Student: How does a nanobody grip a site where exposed hydrophobic side chains lie among charges of both signs? That is the problem posed by this DUF2171 domain-containing protein from Microvirga.

The target is: MINLDKIHKGMDVVTSDDHRLGTVREVMEHVLFLNDVEAVSEFNKTSVPMIWIIGIDDAVRLAKSREQVEKEWHAGPRSGL

The starting nanobody is: QVQLQESGGGSVQAGGSLRLSCVASGSVTSFVLMDWYRQAPGKQRELVAGISTSGKILYGDFVKGRFTISRDNAKNTVYLQMDSLKPEDTAVYYCAANAMLSSDDYEYYWGHGTQVTVSS

Structure prediction before any mutation:
């Protein structure tokens, strides 16, 4: 089980291929909200699901690569599914 | 459609105060984060302050206690009280919000900006 108490504001959030996605802003329920997201203007997305977190050390580490995150963000949730 | 309307910008002498307001509206479940950004000519857009529905507050390092963010959740309105203004605070100030459209669908929206000009 990932120890979510280790997540604090300002930590880098990194993809599985070591790309910085942004920094931790706030955790609310099952969502991690980010600051400083480089791709904000392209995707209008600044959050990732907590279930993507695979590890927490000097950074919050995601199980998805940058390409996978961008694919999920570009596609967005589908209404009517 | 989500809309963010800023107000309260204008011109003021150094040392003066301004209060910015932003009203958020739209067909959304809630506005979970509401932020103020600013952008001066030739500079990158930077976070001034942010506030969540839980009441957690974030300030940019340059604020140094001069600005105070607050929100009225019932009115979906965020405020920025700016005191002890300096010429370097001159910028376009943007309201922004992270809105929950559905339980797993969060989108970030921007207002059109309001000019703040601080004269020496």
């Amino acid at each position: 089980m990932i120890n979510l108490d280790k997540i604090h504001k300002g930590m880098d959030v990194v993809t599985s291929d070591d790309h910085r996605l942004g920094t931790v802003r706030e955790v609310m329920e099952h969502v991690l909200f980010l600051n400083d997201v480089e791709a904000v203007s392209e995707f209008n997305k600044t959050s990732v699901p907590m279930i993507w977190i695979i590890g927490i050390d000097d950074a919050v580490r995601l199980a998805k690569s940058r390409e996978q995150v961008e694919k999920e963000w570009h596609a967005g949730p589908r209404s009517g599914l | 459609q989500v809309q963010l309307q800023e107000s309260g910008g204008g011109s003021v002498q150094a040392g003066g105060s301004l209060r910015l307001s932003c009203v958020a509206s739209g067909s959304v479940t809630s506005f979970v984060l509401m932020d103020w950004y600013r952008q001066a000519p030739g500079k990158q857009r930077e976070l001034v302050a942010g506030i969540s529905t839980s009441g957690k507050i974030l300030y940019g390092d340059f604020v140094k206690g001069r600005f105070t963010i607050s929100r009225d959740n019932a009115k979906n309105t965020v405020y920025l009280q700016m005191d002890s203004l300096k010429p370097e605070d001159t910028a376009v100030y943007y309201c922004a919000a992270n809105a929950m459209l559905s339980s797993d669908d969060y989108e970030y929206y921007w207002g059109h900006g309001t000019q703040v000009t601080v004269s020496s």

Tutor: It has to cover the greasy surface while leaving polar groups with partners or water. Everything said here about binding, structures and outcomes alike, is computed rather than measured. Numbering is sequential along each chain, not by an antibody scheme.

Student: Take G50D/S52A/Y106A. In the binder's CDR2, Gly50 grazes target Arg25 and Ser52 hydrogen-bonds to target Glu26. In CDR3, Tyr106 rests against target Val31 and Phe33.

Tutor: This variant underperforms badly in silico, with no reliable binding mode. Lost hydrophobic cover, a lost hydrogen bond or the added charge could each contribute.

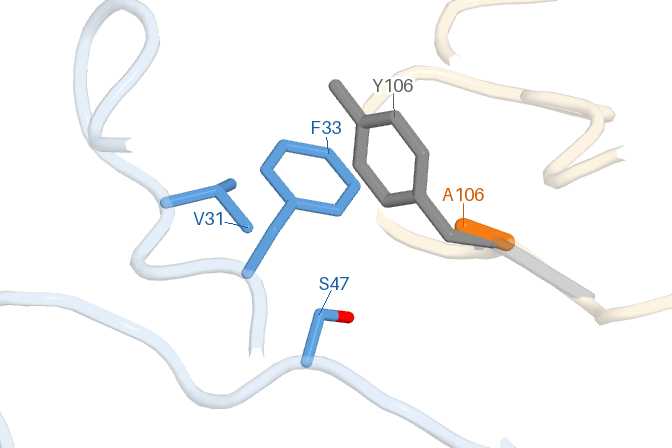
Y106A overlaid on the earlier pose, with the old side chain gray, the new one orange, and target Val31, Phe33 and Ser47 blue. Each close-up shows one of several predicted models, with close polar atoms joined by dashes; some don't hold up in repeat predictions, and the text doesn't count them.

Student: What about D104E, lengthening the CDR3 aspartate that hydrogen-bonds to target His30?

Tutor: Predicted binding is about the same, so the start remains the working design. The glutamate finds no steady partner, suggesting that the bond matters little.

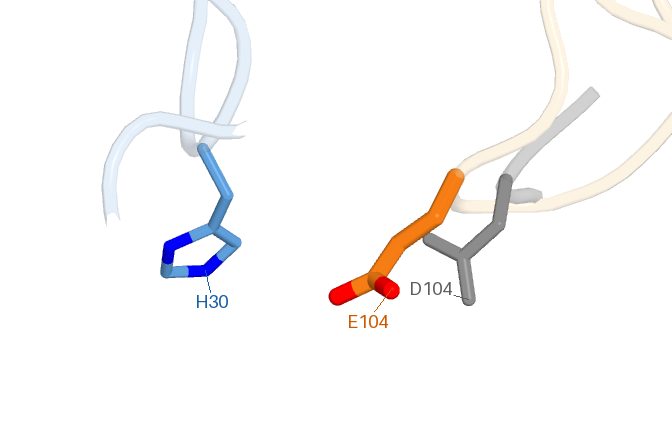
D104E beside target His30.

Student: Binder Asp105 forms a salt bridge with target Lys45 and touches target Pro77. What does D105N do?

Tutor: It performs comparably in silico and is not kept. Asparagine hydrogen-bonds to Lys45 and still touches Pro77, so a neutral partner apparently suffices.

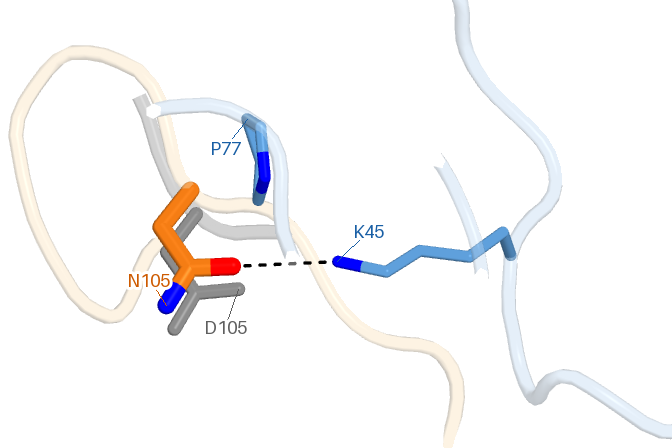
D105N with target Lys45 and Pro77.

Student: And Y106E, replacing the ring that lies on target Val31 and Phe33?

Tutor: That is expected to be a weaker binder, and it cannot be placed with confidence. A carboxylate is probably costly to strip of water against those nonpolar side chains.

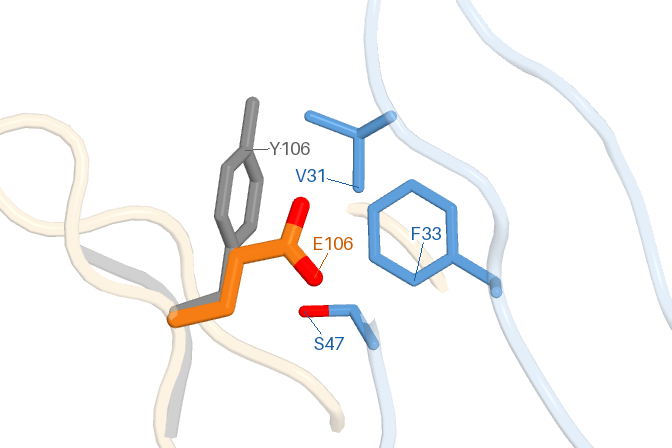
Y106E overlaid on the earlier pose, near target Val31, Phe33 and Ser47.

Student: Leu58 in CDR2 only brushes target Lys9, Arg25 and Asn35. How does L58Q fare?

Tutor: It outperforms the start in silico and becomes the working design. Glutamine hydrogen-bonds to target Lys9 and Asn35 and lies against Arg25, though binder Asp105 leaves target Pro77. An amide likely suits this polar corner better than a hydrocarbon does.

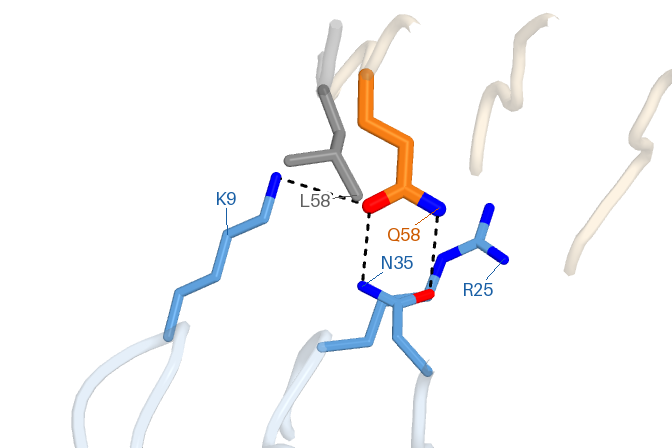
L58Q with target Lys9, Arg25 and Asn35.

Student: Consider G50D/K56Q/Y106R. Binder Gly50 skims target Arg25, and Lys56 in CDR2 leans on target Glu26. Binder Tyr106 covers target Val31 and Phe33, now with a backbone hydrogen bond to target Lys45.

Tutor: A far weaker binder is expected, with no dependable pose. Charge at the hydrophobic patch is a plausible cause, but the other substitutions may share the blame.

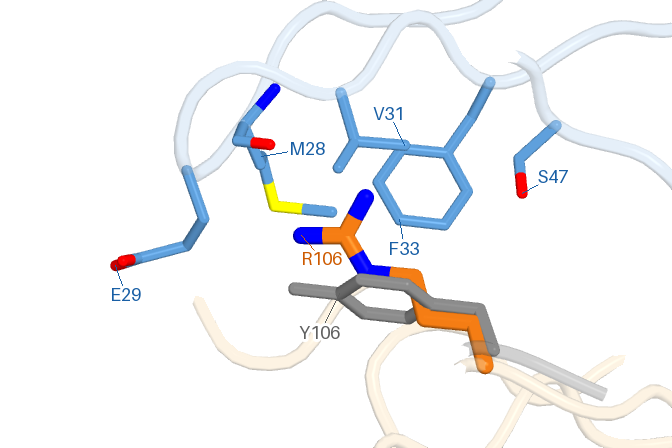
Y106R overlaid on the earlier pose, near target Met28, Glu29, Val31 and Phe33.

Student: Asp35 in CDR1 forms a salt bridge with target Arg25. What happens with D35E?

Tutor: It underperforms severely in silico, and no trustworthy complex emerges. Since the charge is unchanged, the likely problem is geometry: the bridge may have no room for another methylene.

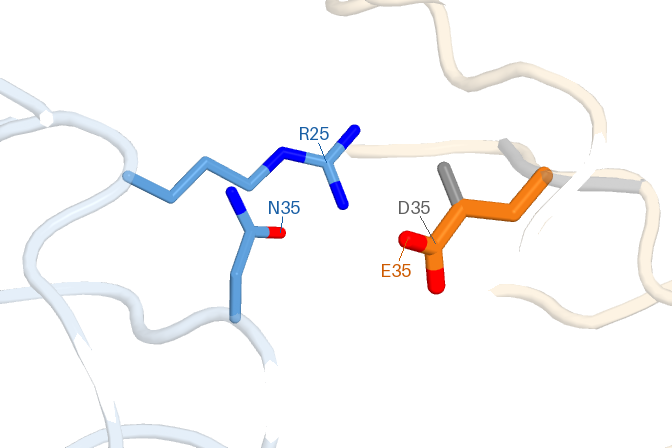
D35E overlaid on the earlier pose, near target Arg25 and Asn35.

Student: D35E/S54G/N98S alters that same bridge, along with CDR2 Ser54, which hydrogen-bonds to target Glu26, and CDR3 Asn98, which touches target Phe33 and hydrogen-bonds to target Thr46.

Tutor: This too is expected to be a much weaker binder, with its placement uncertain. D35E alone does comparable harm, so we learn little about the other two.

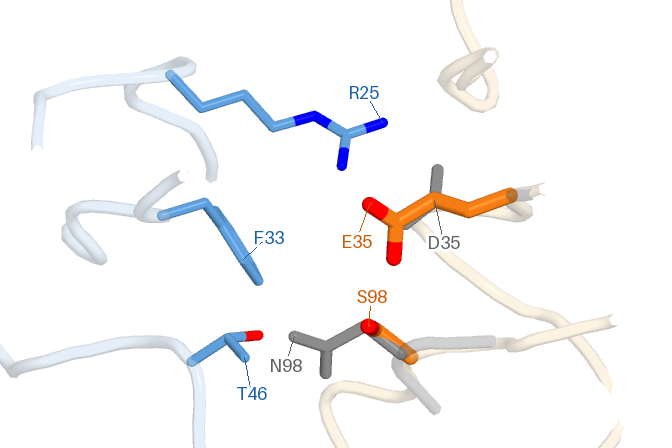
D35E/N98S overlaid on the earlier pose, near target Arg25, Phe33 and Thr46.

Student: What of G50Y/Y106N/Y109L? Binder Gly50 borders target Arg25, binder Tyr106 covers the hydrophobic patch, and Tyr109 in CDR3 has no steady target contact.

Tutor: In silico it underperforms by a wide margin and finds no convincing pose. Tyrosine might crowd position 50, and asparagine might be too polar for the patch, but neither effect is isolated.

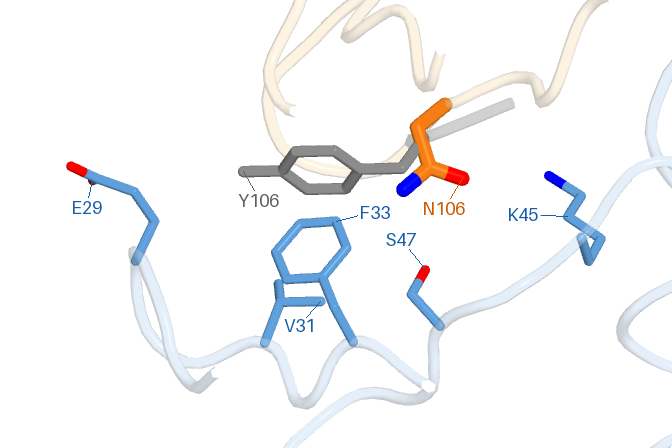
Y106N overlaid on the earlier pose, near target Val31, Phe33 and Lys45.

Student: And D35N/N98Y/Y106I? The old residues meet target Arg25, Phe33 and Thr46, and Val31, Phe33 and Lys45, respectively.

Tutor: Again a far weaker binder is expected, without a credible pose. Isoleucine keeps position 106 hydrophobic, so the neutralized salt bridge or the bulk at 98 may be responsible, although this variant cannot separate them.

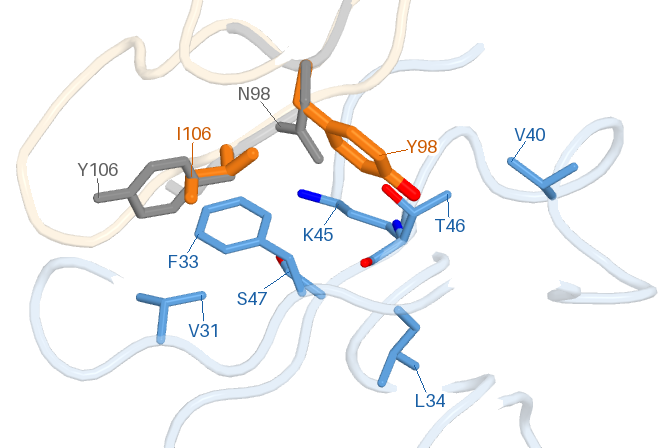
N98Y/Y106I overlaid on the earlier pose, near target Val31, Phe33, Lys45 and Thr46.

Student: In the working design, Asp104 now has no steady partner. Does D104S matter?

Tutor: Predicted binding hardly changes, and aspartate stays. Serine also lacks a steady contact, consistent with a position at the margin of the interface.

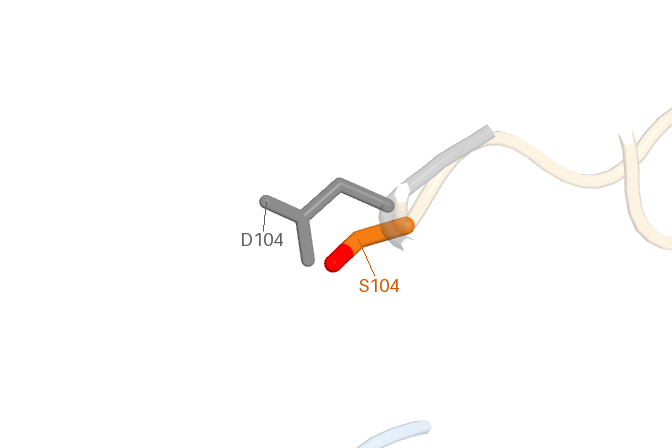
D104S, with no target residue close enough to draw.

Student: Tyr108 in CDR3 touches target Val40, Asn44 and Thr46, and its backbone hydrogen-bonds to that of Asn44. What does Y108V do?

Tutor: It outperforms the working design in silico and is carried forward. Valine keeps the backbone bond and contacts target Asn44, Lys45 and Thr46. Binder Val32 gains contact with target Met28, and framework Tyr37 and Arg45 reach target Val40 and Ser41, while binder Glu107 loses its salt bridge to target Lys45. The smaller side chain may let the framework settle closer.

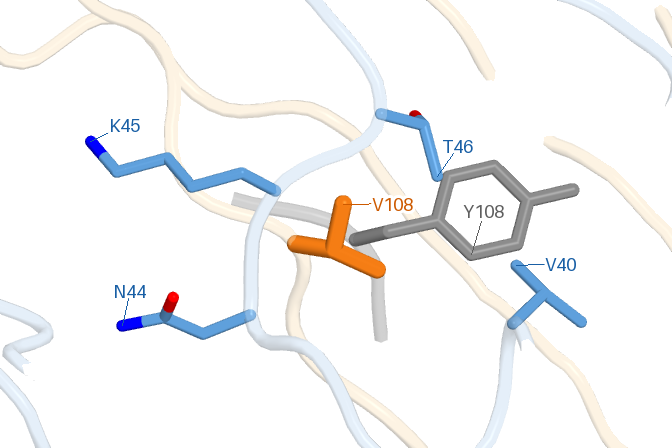
Y108V with target Val40, Asn44, Lys45 and Thr46.

Student: How about L33I/I51W/Y106V? Leu33 in CDR1 contacts target Arg25 and Phe33, Ile51 in CDR2 grazes Arg25, and binder Tyr106 still meets target Val31, Phe33 and Lys45.

Tutor: This is expected to be a stronger binder, and all three substitutions join the working design. Binder Ile33 adds target Met28, Trp51 still only grazes the arginine, and Val106 keeps the patch without the backbone bond. Binder Met100 gains target Glu29 and Phe33, and binder Ser103 pairs backbones with target His30. Binder Asn98 and Val108 lose their links to target Thr46, and binder Asp104 eases off target Pro49. CDR3 seems to resettle around the patch, but no single substitution can take the credit.

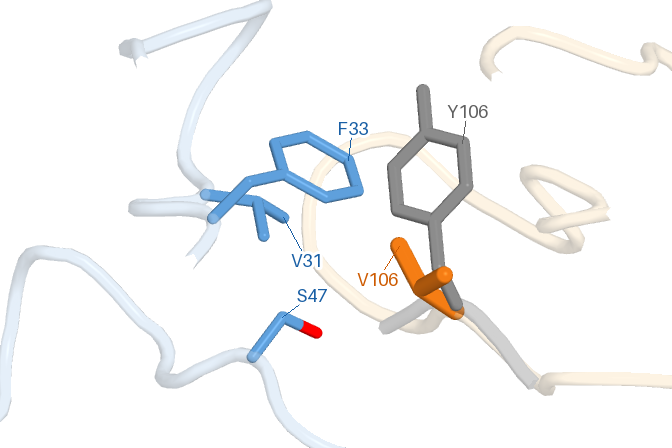
Y106V with target Val31, Phe33 and Ser47.

Student: Binder Asp104 now lightly brushes target His30, Val31 and Pro49. What does D104S do in this setting?

Tutor: It comes out about level in silico and is not adopted. Serine just skims Val31. Binder Met100 leaves target Phe33 and binder Ser103 loses its backbone bond, so those contacts appear dispensable.

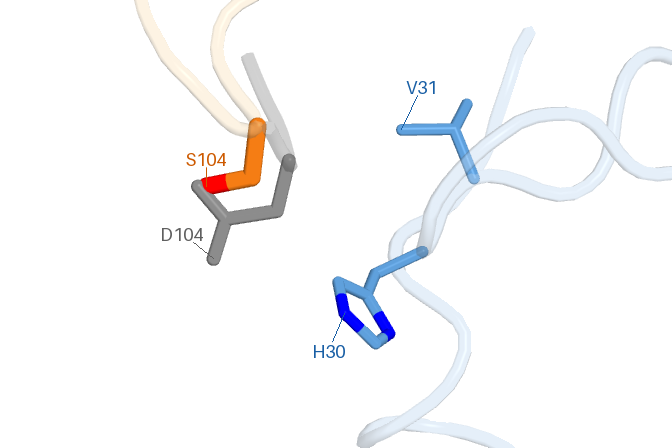
D104S with target His30 and Val31.

Student: What about S52N, at the serine that hydrogen-bonds to target Glu26?

Tutor: It underperforms heavily in silico. Asparagine touches Glu26 but hydrogen-bonds to target Arg25. Binder Thr53 gains bonds to Glu26 while binder Ser54 loses its own, and binder Val32 and Ile33 both leave target Met28. The larger residue probably shifts the loops, and the new bonds seem not to repay what is lost.

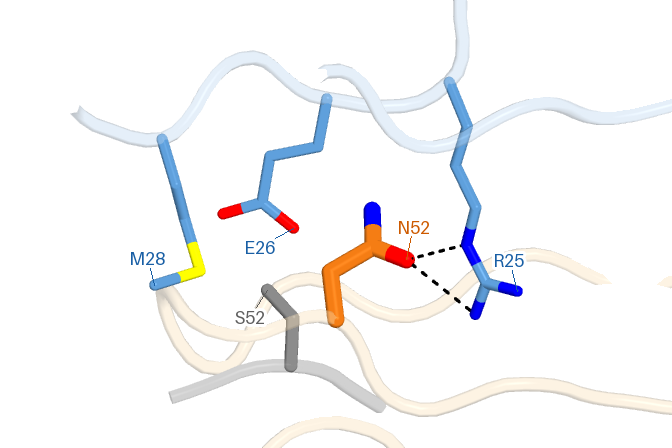
S52N with target Arg25, Glu26 and Met28.

Student: And Q58L/V106F/V108Y? Binder Gln58 bonds to target Lys9 and Asn35, Val106 covers target Val31 and Phe33, and Val108 lies along target Asn44 and Lys45.

Tutor: The expectation is a far weaker binder. Leucine touches target Lys9 and Arg25 without hydrogen bonds. Phenylalanine keeps the patch and adds a backbone bond to target Lys45, while tyrosine keeps the Asn44 backbone bond and touches target Thr46. Binder Val32, Tyr37 and Arg45 lose the contacts gained with Y108V. Reversing two favorable substitutions likely explains much of this, so phenylalanine cannot be judged separately.

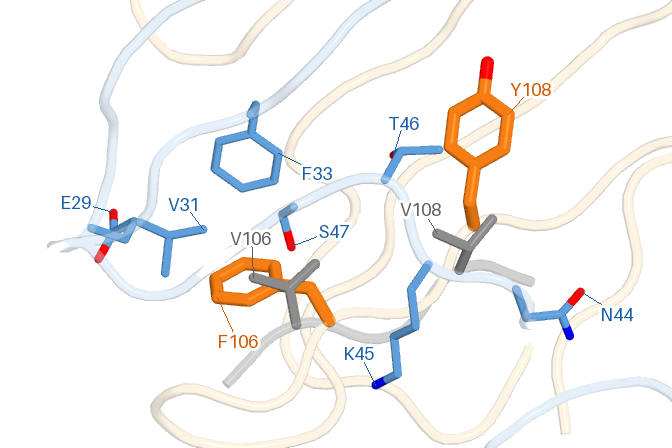
V106F/V108Y with target Val31, Phe33, Asn44, Lys45 and Thr46.

Student: Which design comes out best overall?

Tutor: The one carrying L33I/I51W/L58Q/Y106V/Y108V, which far outperforms the start in silico and has a confidently predicted interface.

Its sequence is: QVQLQESGGGSVQAGGSLRLSCVASGSVTSFVIMDWYRQAPGKQRELVAGWSTSGKIQYGDFVKGRFTISRDNAKNTVYLQMDSLKPEDTAVYYCAANAMLSSDDVEVYWGHGTQVTVSS

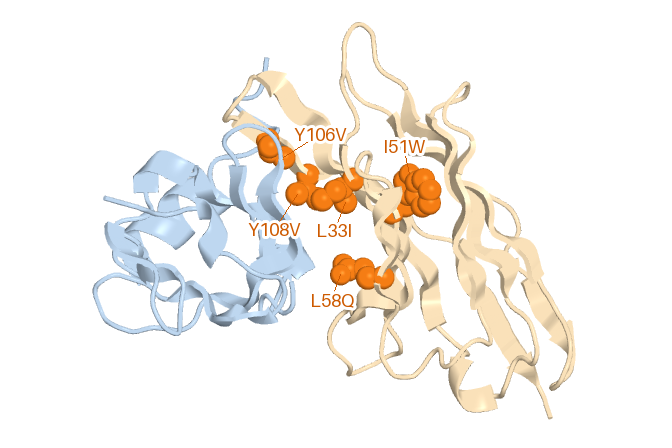
The final complex, with the target pale blue, the binder pale orange and the side chains that differ from the start as orange spheres.

Student: So what does this target want from a binder?

Tutor: The predictions favor hydrophobic cover over target Met28, Val31 and Phe33, supplied by binder Val32, Ile33 and Val106. Around it they favor closely fitted polar partners: binder Asp35 for target Arg25, serines at 52 and 54 for target Glu26, and Gln58 for target Lys9 and Asn35. At 108 they prefer a compact valine, which keeps the backbone bond to target Asn44 as the framework meets target Val40 and Ser41.

Binder positions 104 and 105 tolerate the polar replacements tried. The predictions argue against charge at 106 and against lengthening Asp35 or Ser52, however conservative that looks. Larger residues at 50 and replacements at 98 are suspect too, though they appear only in combinations.